An antibody Fv against a Yersiniaceae fimbrial-type adhesion domain

An aspartate sits just after a proline, where a loop of the target runs into a strand, with its carboxylate available to a binder. It belongs to a fimbrial-type adhesion domain-containing protein from Yersiniaceae, at a site made mostly of strands and loops. All structures and binding effects here are computed rather than measured, and they may be mistaken.

Target: MFLRTGDNTLSGQLNYGVYVDTTRPQAGTYNLNFYLGKYQGSFTPVSHALNVRLTACTVTTPSQIRFGTVDAGSVAPVISPDSGIDLACNGRAPTVNVSYSAQAVSPTQTSSQLVMSNGQNQAQGTVRGFIGNGADADVGCNDAATSIHFGSPAKSLLANAASNQSHTIPLKWVLCPNATPVLGEGRASATLDIIWQ

Starting Fv: VH: QVQLQESGPGLVKPSETLSLTCTVSGGSISGYKWSWIRQPPGKGLEWIGYISSEGWTRYNPSLRSRVTISVDTSKNQFSLKLSSVTAADTAVYYCARVERNKESGNSYLDIWGQGTMVTVSS VL: DIQMTQSPSSLSASVGDRVTITCQASQDIDDYLNWYQQKPGKAPKLLIYDATSLQTGVPSRFSGSGSGTDFTFTISSLQPEDIATYYCQQNFNGPWTFGLGTKVDIK

Predicted structure:
């Protein structure tokens, strides 16, 4: 039985199973040791790390958020369409805790502002993201404290949420155009990592 | 077959609170947003707001100070309260399911209740 | 708020005619536009989402086109059961808003 970290795939000629007692959840990394050898009573140890999670979630997010067309010279905030992060969870534990972290791919102006640039890397404005409770309110370009902070430790989104059902976490983005117009299509990029236990 | 049914008083006095419940049958309330929409007699549609099964809300700014939408997942129901009503709040009130295209993020009202007429009158 | 201007406010056509309804948004809403049918005395019914996508179970004579600010709803061959008021609706941002409706009658 051969298992890889993060995989539940078994390989080899023997059918081995791992029993997990879901009434006493024990998530973590387990080292499985088997002895494989040519000679009975003689063995070569093979060790694999097994990462056990008691709840499995599938995460679906939009790959792109579009702000539409913005008039040159406008500084009015532009709110993205409503969006969200869909989690489809199942598992033996009755509840799941969900958190997130974010990393900027585009340059940042501050820890919570992505720079939106055209194809010549000329800055056109900044973008703030809002997730979960931060996305529930009317948000604008000055709402730094409730916005997504890129490179920060993970923050809680759902505590003790029901397992074996779907959840949609709100997500909102605000474009804050620069006063000096720079023409052309603008882009900004980040990754969001969704973590559950 | 998911079905939505509005219930509540058909007559409400001015300055009082309009209270409606939408009961969801044939499916779970979990995993969707749930909306209220109203239509004054002979007029168009006005979005009131929505709630998710997790309790996230969004309200039409024109009504935000007077509206509360709630969800009770154990009863498979969501509700509307609109305070301080006037004759202008007389309308047919619909509940609806918000479905979402997960790739585009577009939201749309794919299943509607039959509607309930609420009259605000002294 | 995003205003949705729908034209015409009403129309009459014969069975078999091509019917076209337009909807204009006060700002660019990309393709975040839906079309609903409301028959007299009934709740609205979703026909088209994402400006062009036909909802499951909706006849193929209904179609939508457009993006940005200008959208068109078409009934390729009007049927007697298509007597209704048709609404466009945006869900791009702000409060979700509807057009004022287009009432479609048979001559």

Numbering is sequential along each chain. Binder residues are marked VH or VL, and unmarked residues are the target's. Each candidate is built on and compared with the reference, the best design so far.

1. The first candidate is VH S30T + W56L, in CDR-H1 and CDR-H2. The starting Fv has no reliable pose, so neither old residue has known partners. The predicted effect is negative. The pose stays uncertain, leaving no contacts to explain why.

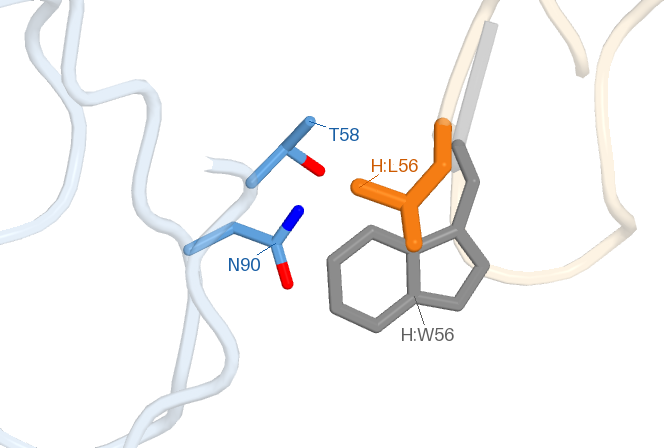
VH W56L near target T58 and N90, with the old binder laid onto the new pose, the old side chain gray, the new one orange and target residues blue. These views use one predicted model apiece and draw its polar contacts as dashes; a bond that most other predictions lack is treated as absent in the text.

2. VH S30Y puts an aromatic ring in place of the same serine. The predicted effect is strongly positive, and this becomes the reference. The Fv now has a credible pose, with the tyrosine against A162, Q165 and H167. The ring probably spans a surface that serine and threonine are too small to cover.

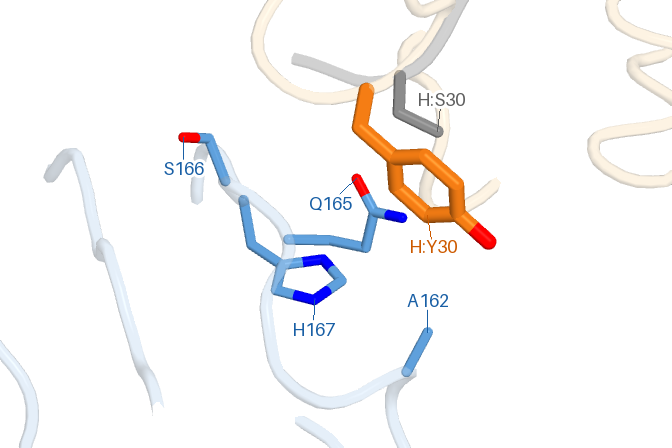
VH S30Y with target A162, Q165, S166 and H167.

3. VH G31W + G105F replaces two glycines. The first makes a main-chain hydrogen bond to the backbone of S166, and the second, in CDR-H3, grazes D82. Here the predicted effect is strongly negative. The pose becomes unreliable, perhaps because one or both rings cannot fit.

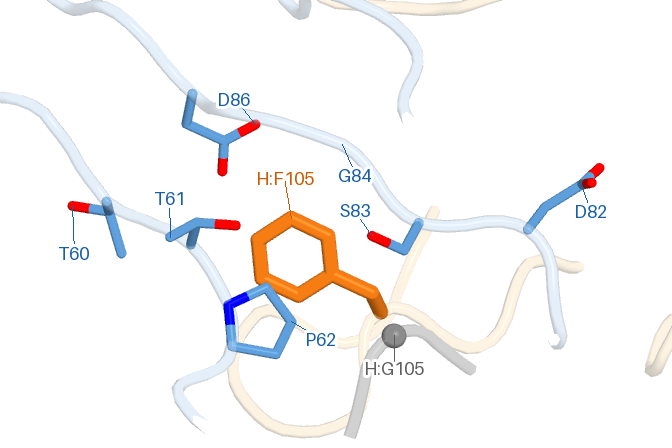
VH G105F with target T60, T61, P62, D82, S83, G84 and D86.

4. VH G31V + VL D30A changes the glycine bonded to S166 and a CDR-L1 aspartate that brushes R66. The predicted effect is again strongly negative, with no dependable pose. The shared glycine position is suspect, though neither candidate isolates it.

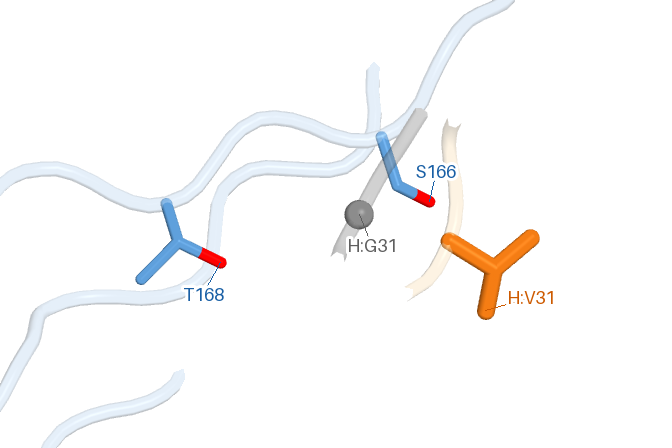
VH G31V with target S166 and T168.

5. VH E54D + W56F shrinks two CDR-H2 residues. The glutamate lies against L158 and H167 and hydrogen-bonds to the latter. The tryptophan covers G132, L158, T168, I169 and P170 and bonds to N133. The predicted effect is positive, and both mutations are kept. Aspartate preserves the glutamate's contacts, while phenylalanine covers much the same largely nonpolar patch, leaving T168 and touching N133 without a bond. VL W96 replaces VH Y50 in bonding to D82. Smaller side chains may seat the loop better, but their contributions cannot be separated.

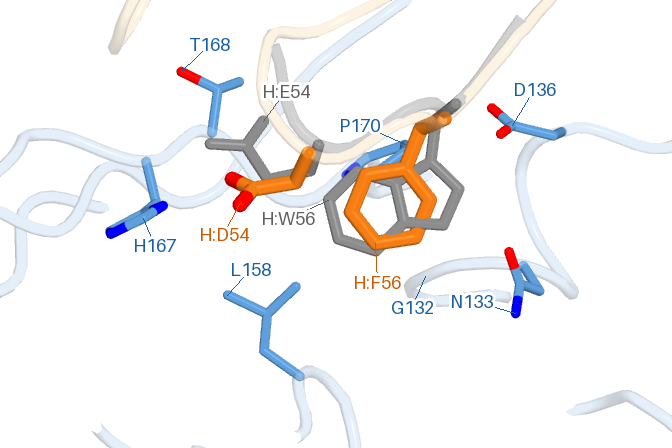
VH E54D + W56F with target G132, N133, D136, L158, H167, T168 and P170.

6. VH G31Q changes only the glycine paired with the backbone of S166. The predicted effect is strongly negative. Glutamine rests against S166, but the main-chain bond is gone. Pairing with that strand probably requires glycine's close approach or its unusual backbone freedom.

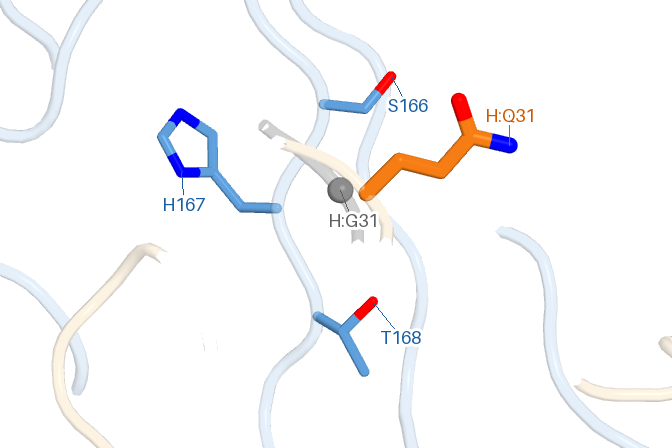
VH G31Q with target S166, H167 and T168.

7. In VH G31N + T57Y + VL Y32W, the glycine changes along with a threonine that skims D136 and a tyrosine resting on P81. The combination has a strongly negative predicted effect. Asparagine bonds to the S166 backbone, but the main-chain pairing is lost, and VH Y30 leaves A162 and H167. The new tyrosine still only skims D136, while tryptophan reaches P81 and D82. A displaced CDR-H1 is the likeliest cause.

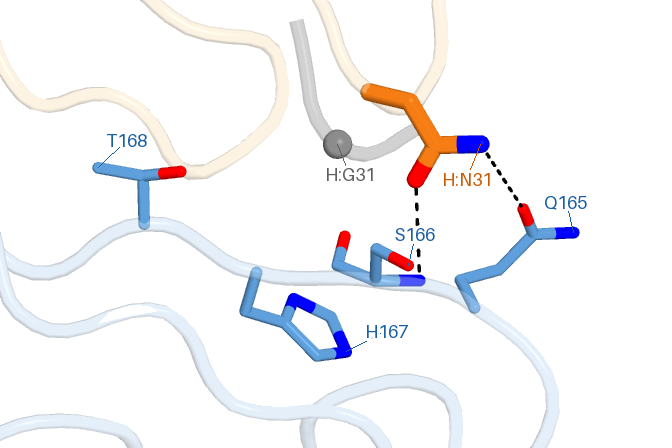
VH G31N with target Q165, S166, H167 and T168.

8. VH S52T + Y108W alters a serine lightly touching T168 and a CDR-H3 tyrosine with no lasting target contact. The predicted effect is positive, giving a new reference. Neither replacement adds contacts, so any benefit is probably indirect. Elsewhere, VH Y50 takes the D82 bond back from VL W96, VH R58 packs against D82, and VH E103 bonds to the S63 backbone, while VH R100 leaves G84.

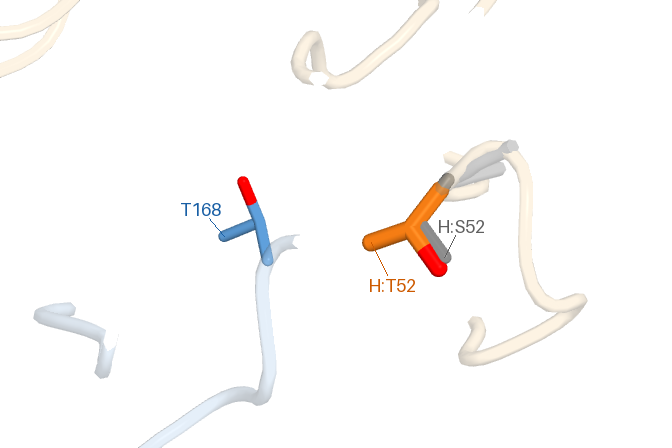
VH S52T with target T168.

9. Next comes VH K33R + R58Y + VL P95L. The lysine only grazes D82, S83 and T168. The arginine forms a salt bridge with D82 but lies near the like-charged K172, and the proline makes no stable target contact. The predicted effect is positive, and all three are carried forward. VH R33 now bridges to D82 and bonds to the backbones of D82 and S83, as its branched guanidinium is well suited to do. VH Y58 rests on A137 and bonds to D138, while the leucine stays off the target. Supplying the charge from CDR-H1 plausibly satisfies D82 without repelling K172, although no mutation is tested alone.

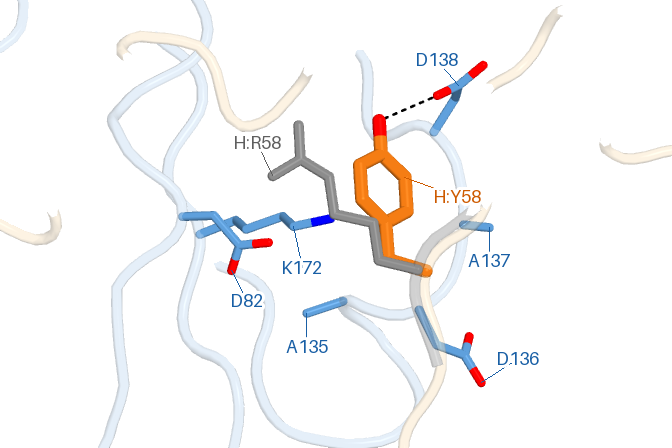
VH R58Y with target D82, A135, D136, A137, D138 and K172.

10. VH R33K + D54S + K102G replaces the arginine holding D82 and S83, the aspartate against L158 and H167, and a CDR-H3 lysine lying on T60 and D86. The predicted effect is strongly negative. The new lysine loses the salt bridge and backbone bonds, serine keeps only the H167 bond, and glycine merely brushes T61 and P62. Positive charge alone seems insufficient at VH 33, but three regions lose contacts at once.

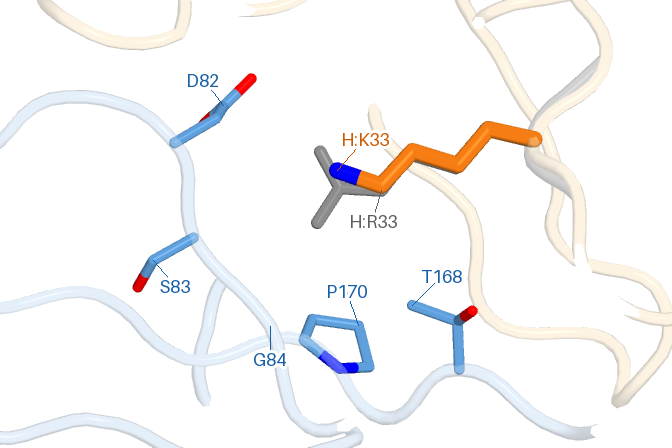
VH R33K with target D82, S83, G84, T168 and P170.

11. VH S28T + D54E + VL F92E changes a serine grazing Q165, the aspartate bonded to H167, and a CDR-L3 ring on P81. The predicted effect comes out negative. Threonine behaves like the serine, and VH E54 even adds a bond to the T168 backbone. VL E92 makes only glancing contacts, so losing the ring on P81 may be the cost, though the longer acid at VH 54 could also contribute.

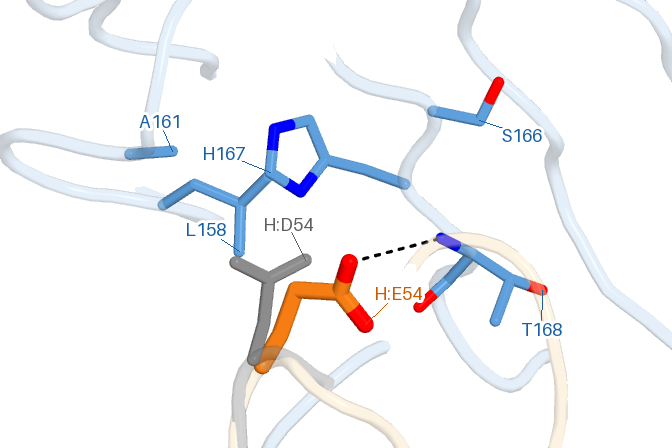
VH D54E with target L158, A161, S166, H167 and T168.

12. VH Y50R + VL Y32E + G94N replaces a tyrosine that packs and bonds with D82, another on P81, and a glycine just reaching S80 and D82. For this set the predicted effect is strongly negative. The new arginine bridges to D82, but VH R33 loses its bond to that residue's backbone. Glutamate stays on P81 and asparagine meets K172. Two arginines may compete for one aspartate, and a carboxylate is probably a poor partner for proline.

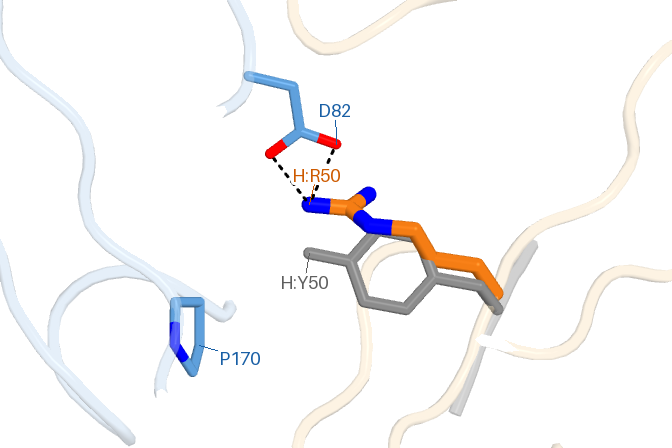
VH Y50R with target D82 and P170.

13. VH S53R lengthens a CDR-H2 residue that lightly touches S166. Its predicted effect is strongly negative. The arginine finds no steady partner. VH R33 loses its S83 backbone bond to VH R100, and packing by VH Y50 on D82 and VH E103 on P62 disappears. The bulk or charge appears to unsettle neighbouring loops.

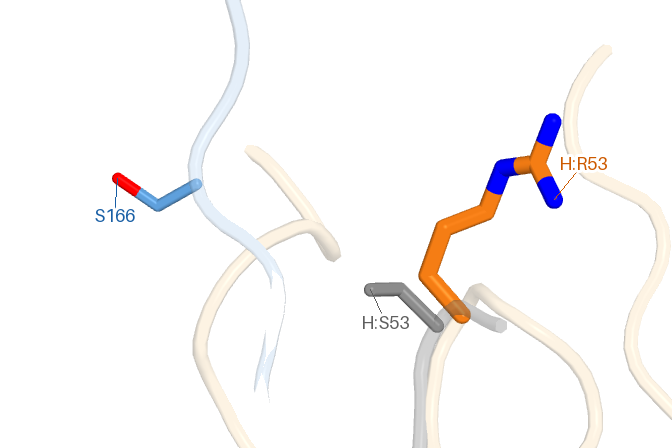
VH S53R with target S166.

14. VH Y30L + G31A + T57D changes the ring on A162, Q165 and H167, the glycine paired with S166, and the threonine beside D136. The predicted effect is negative by a wide margin. Leucine retains only Q165, alanine loses the main-chain bond, and aspartate brings like charge near D136. Any of these could hurt, and new VL contacts with R66, F67 and T69 do not appear to compensate.

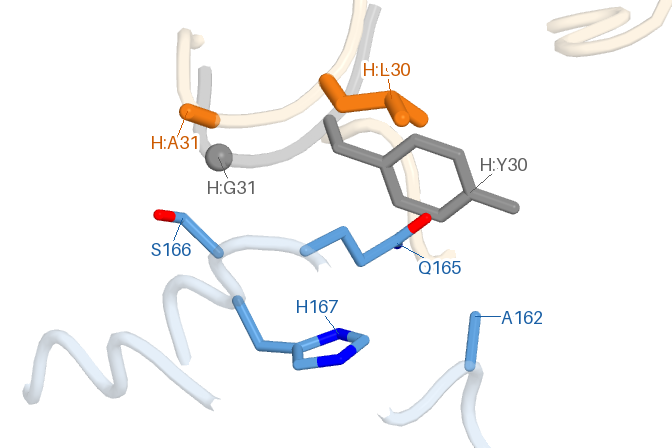
VH Y30L + G31A with target A162, Q165, S166 and H167.

15. VH Y58D + E103F replaces the tyrosine on A137 and D138 and a glutamate that lies against P62 and S63, bonding to the serine's side chain and backbone. The predicted effect is negative. Aspartate gains a K172 salt bridge and an A137 backbone bond, but sits near the acidic D82 and D136. Phenylalanine only brushes P62. Repulsion and the lost S63 bonds probably outweigh the gains.

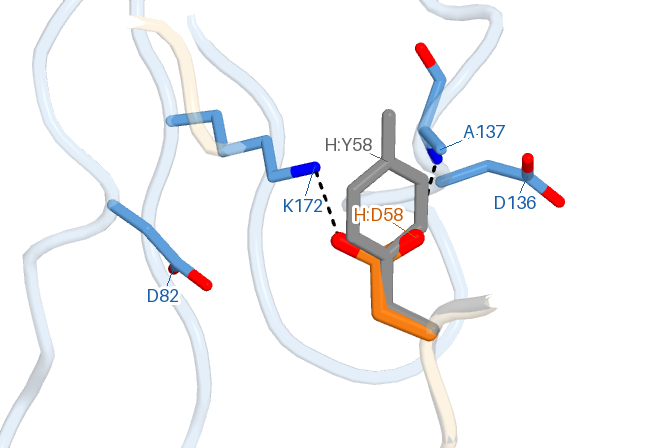
VH Y58D with target D82, D136, A137 and K172, the old binder laid onto the new pose.

16. VL Y32F removes the hydroxyl from the CDR-L1 ring on P81. The predicted effect is about neutral, and the reference stands. Phenylalanine keeps the proline contact, suggesting the hydroxyl is dispensable. A VL D30 salt bridge to R66 and VL F92 packing on F67 appear without a clear benefit.

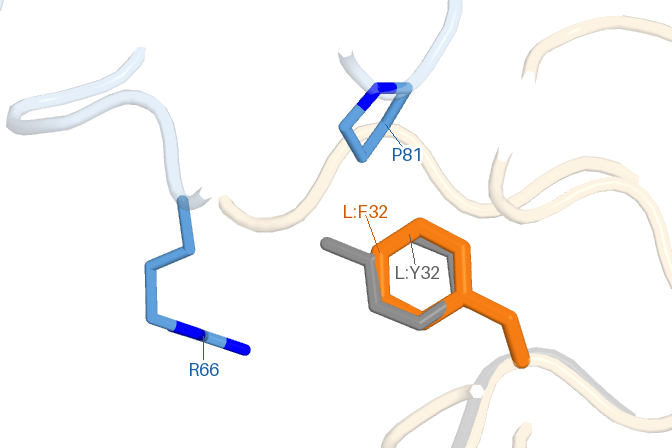
VL Y32F with target R66 and P81.

The best design is candidate 9, predicted to be far better than the start and to have a well-defined interface. It carries VH S30Y + K33R + S52T + E54D + W56F + R58Y + Y108W + VL P95L.

Final Fv: VH: QVQLQESGPGLVKPSETLSLTCTVSGGSIYGYRWSWIRQPPGKGLEWIGYITSDGFTYYNPSLRSRVTISVDTSKNQFSLKLSSVTAADTAVYYCARVERNKESGNSWLDIWGQGTMVTVSS VL: DIQMTQSPSSLSASVGDRVTITCQASQDIDDYLNWYQQKPGKAPKLLIYDATSLQTGVPSRFSGSGSGTDFTFTISSLQPEDIATYYCQQNFNGLWTFGLGTKVDIK

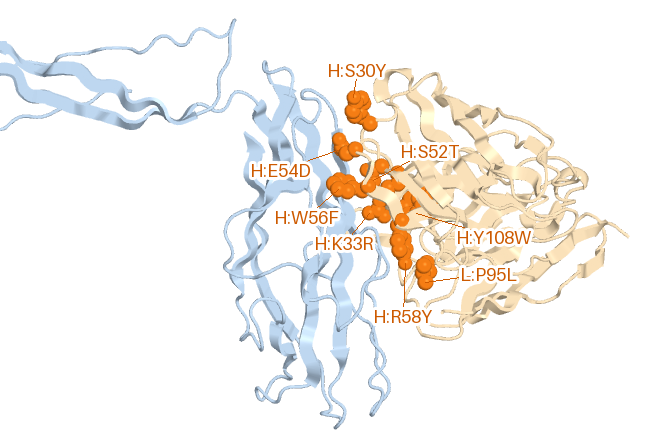
The final complex, with the target pale blue, the binder pale orange and side chains that differ from the start as orange spheres.

The predictions favor a binder that grips both the Q165 to P170 stretch and D82. The clearest evidence, from single mutations, supports tyrosine at VH 30 against A162, Q165 and H167, glycine at VH 31 to pair with S166, and serine over arginine at VH 53.

The other preferences are less certain. D82 is served by arginine at VH 33 with a neutral tyrosine at VH 50. In CDR-H2, aspartate at VH 54 bonds to H167, phenylalanine at VH 56 covers L158, I169 and P170, and tyrosine at VH 58 meets D138, which also pairs with framework VH R64. CDR-H3 offers basic VH R100 and K102 to D86 and a hydrogen-bonding VH E103 to S63. P81 takes aromatic rings at VL 32 and 92, with tyrosine or phenylalanine serving about equally at the former.

The models argue for avoiding any side chain at VH 31, a second arginine at VH 50, acids near D136 or P81, and charge at VH 58, where acidic and basic target residues lie close together.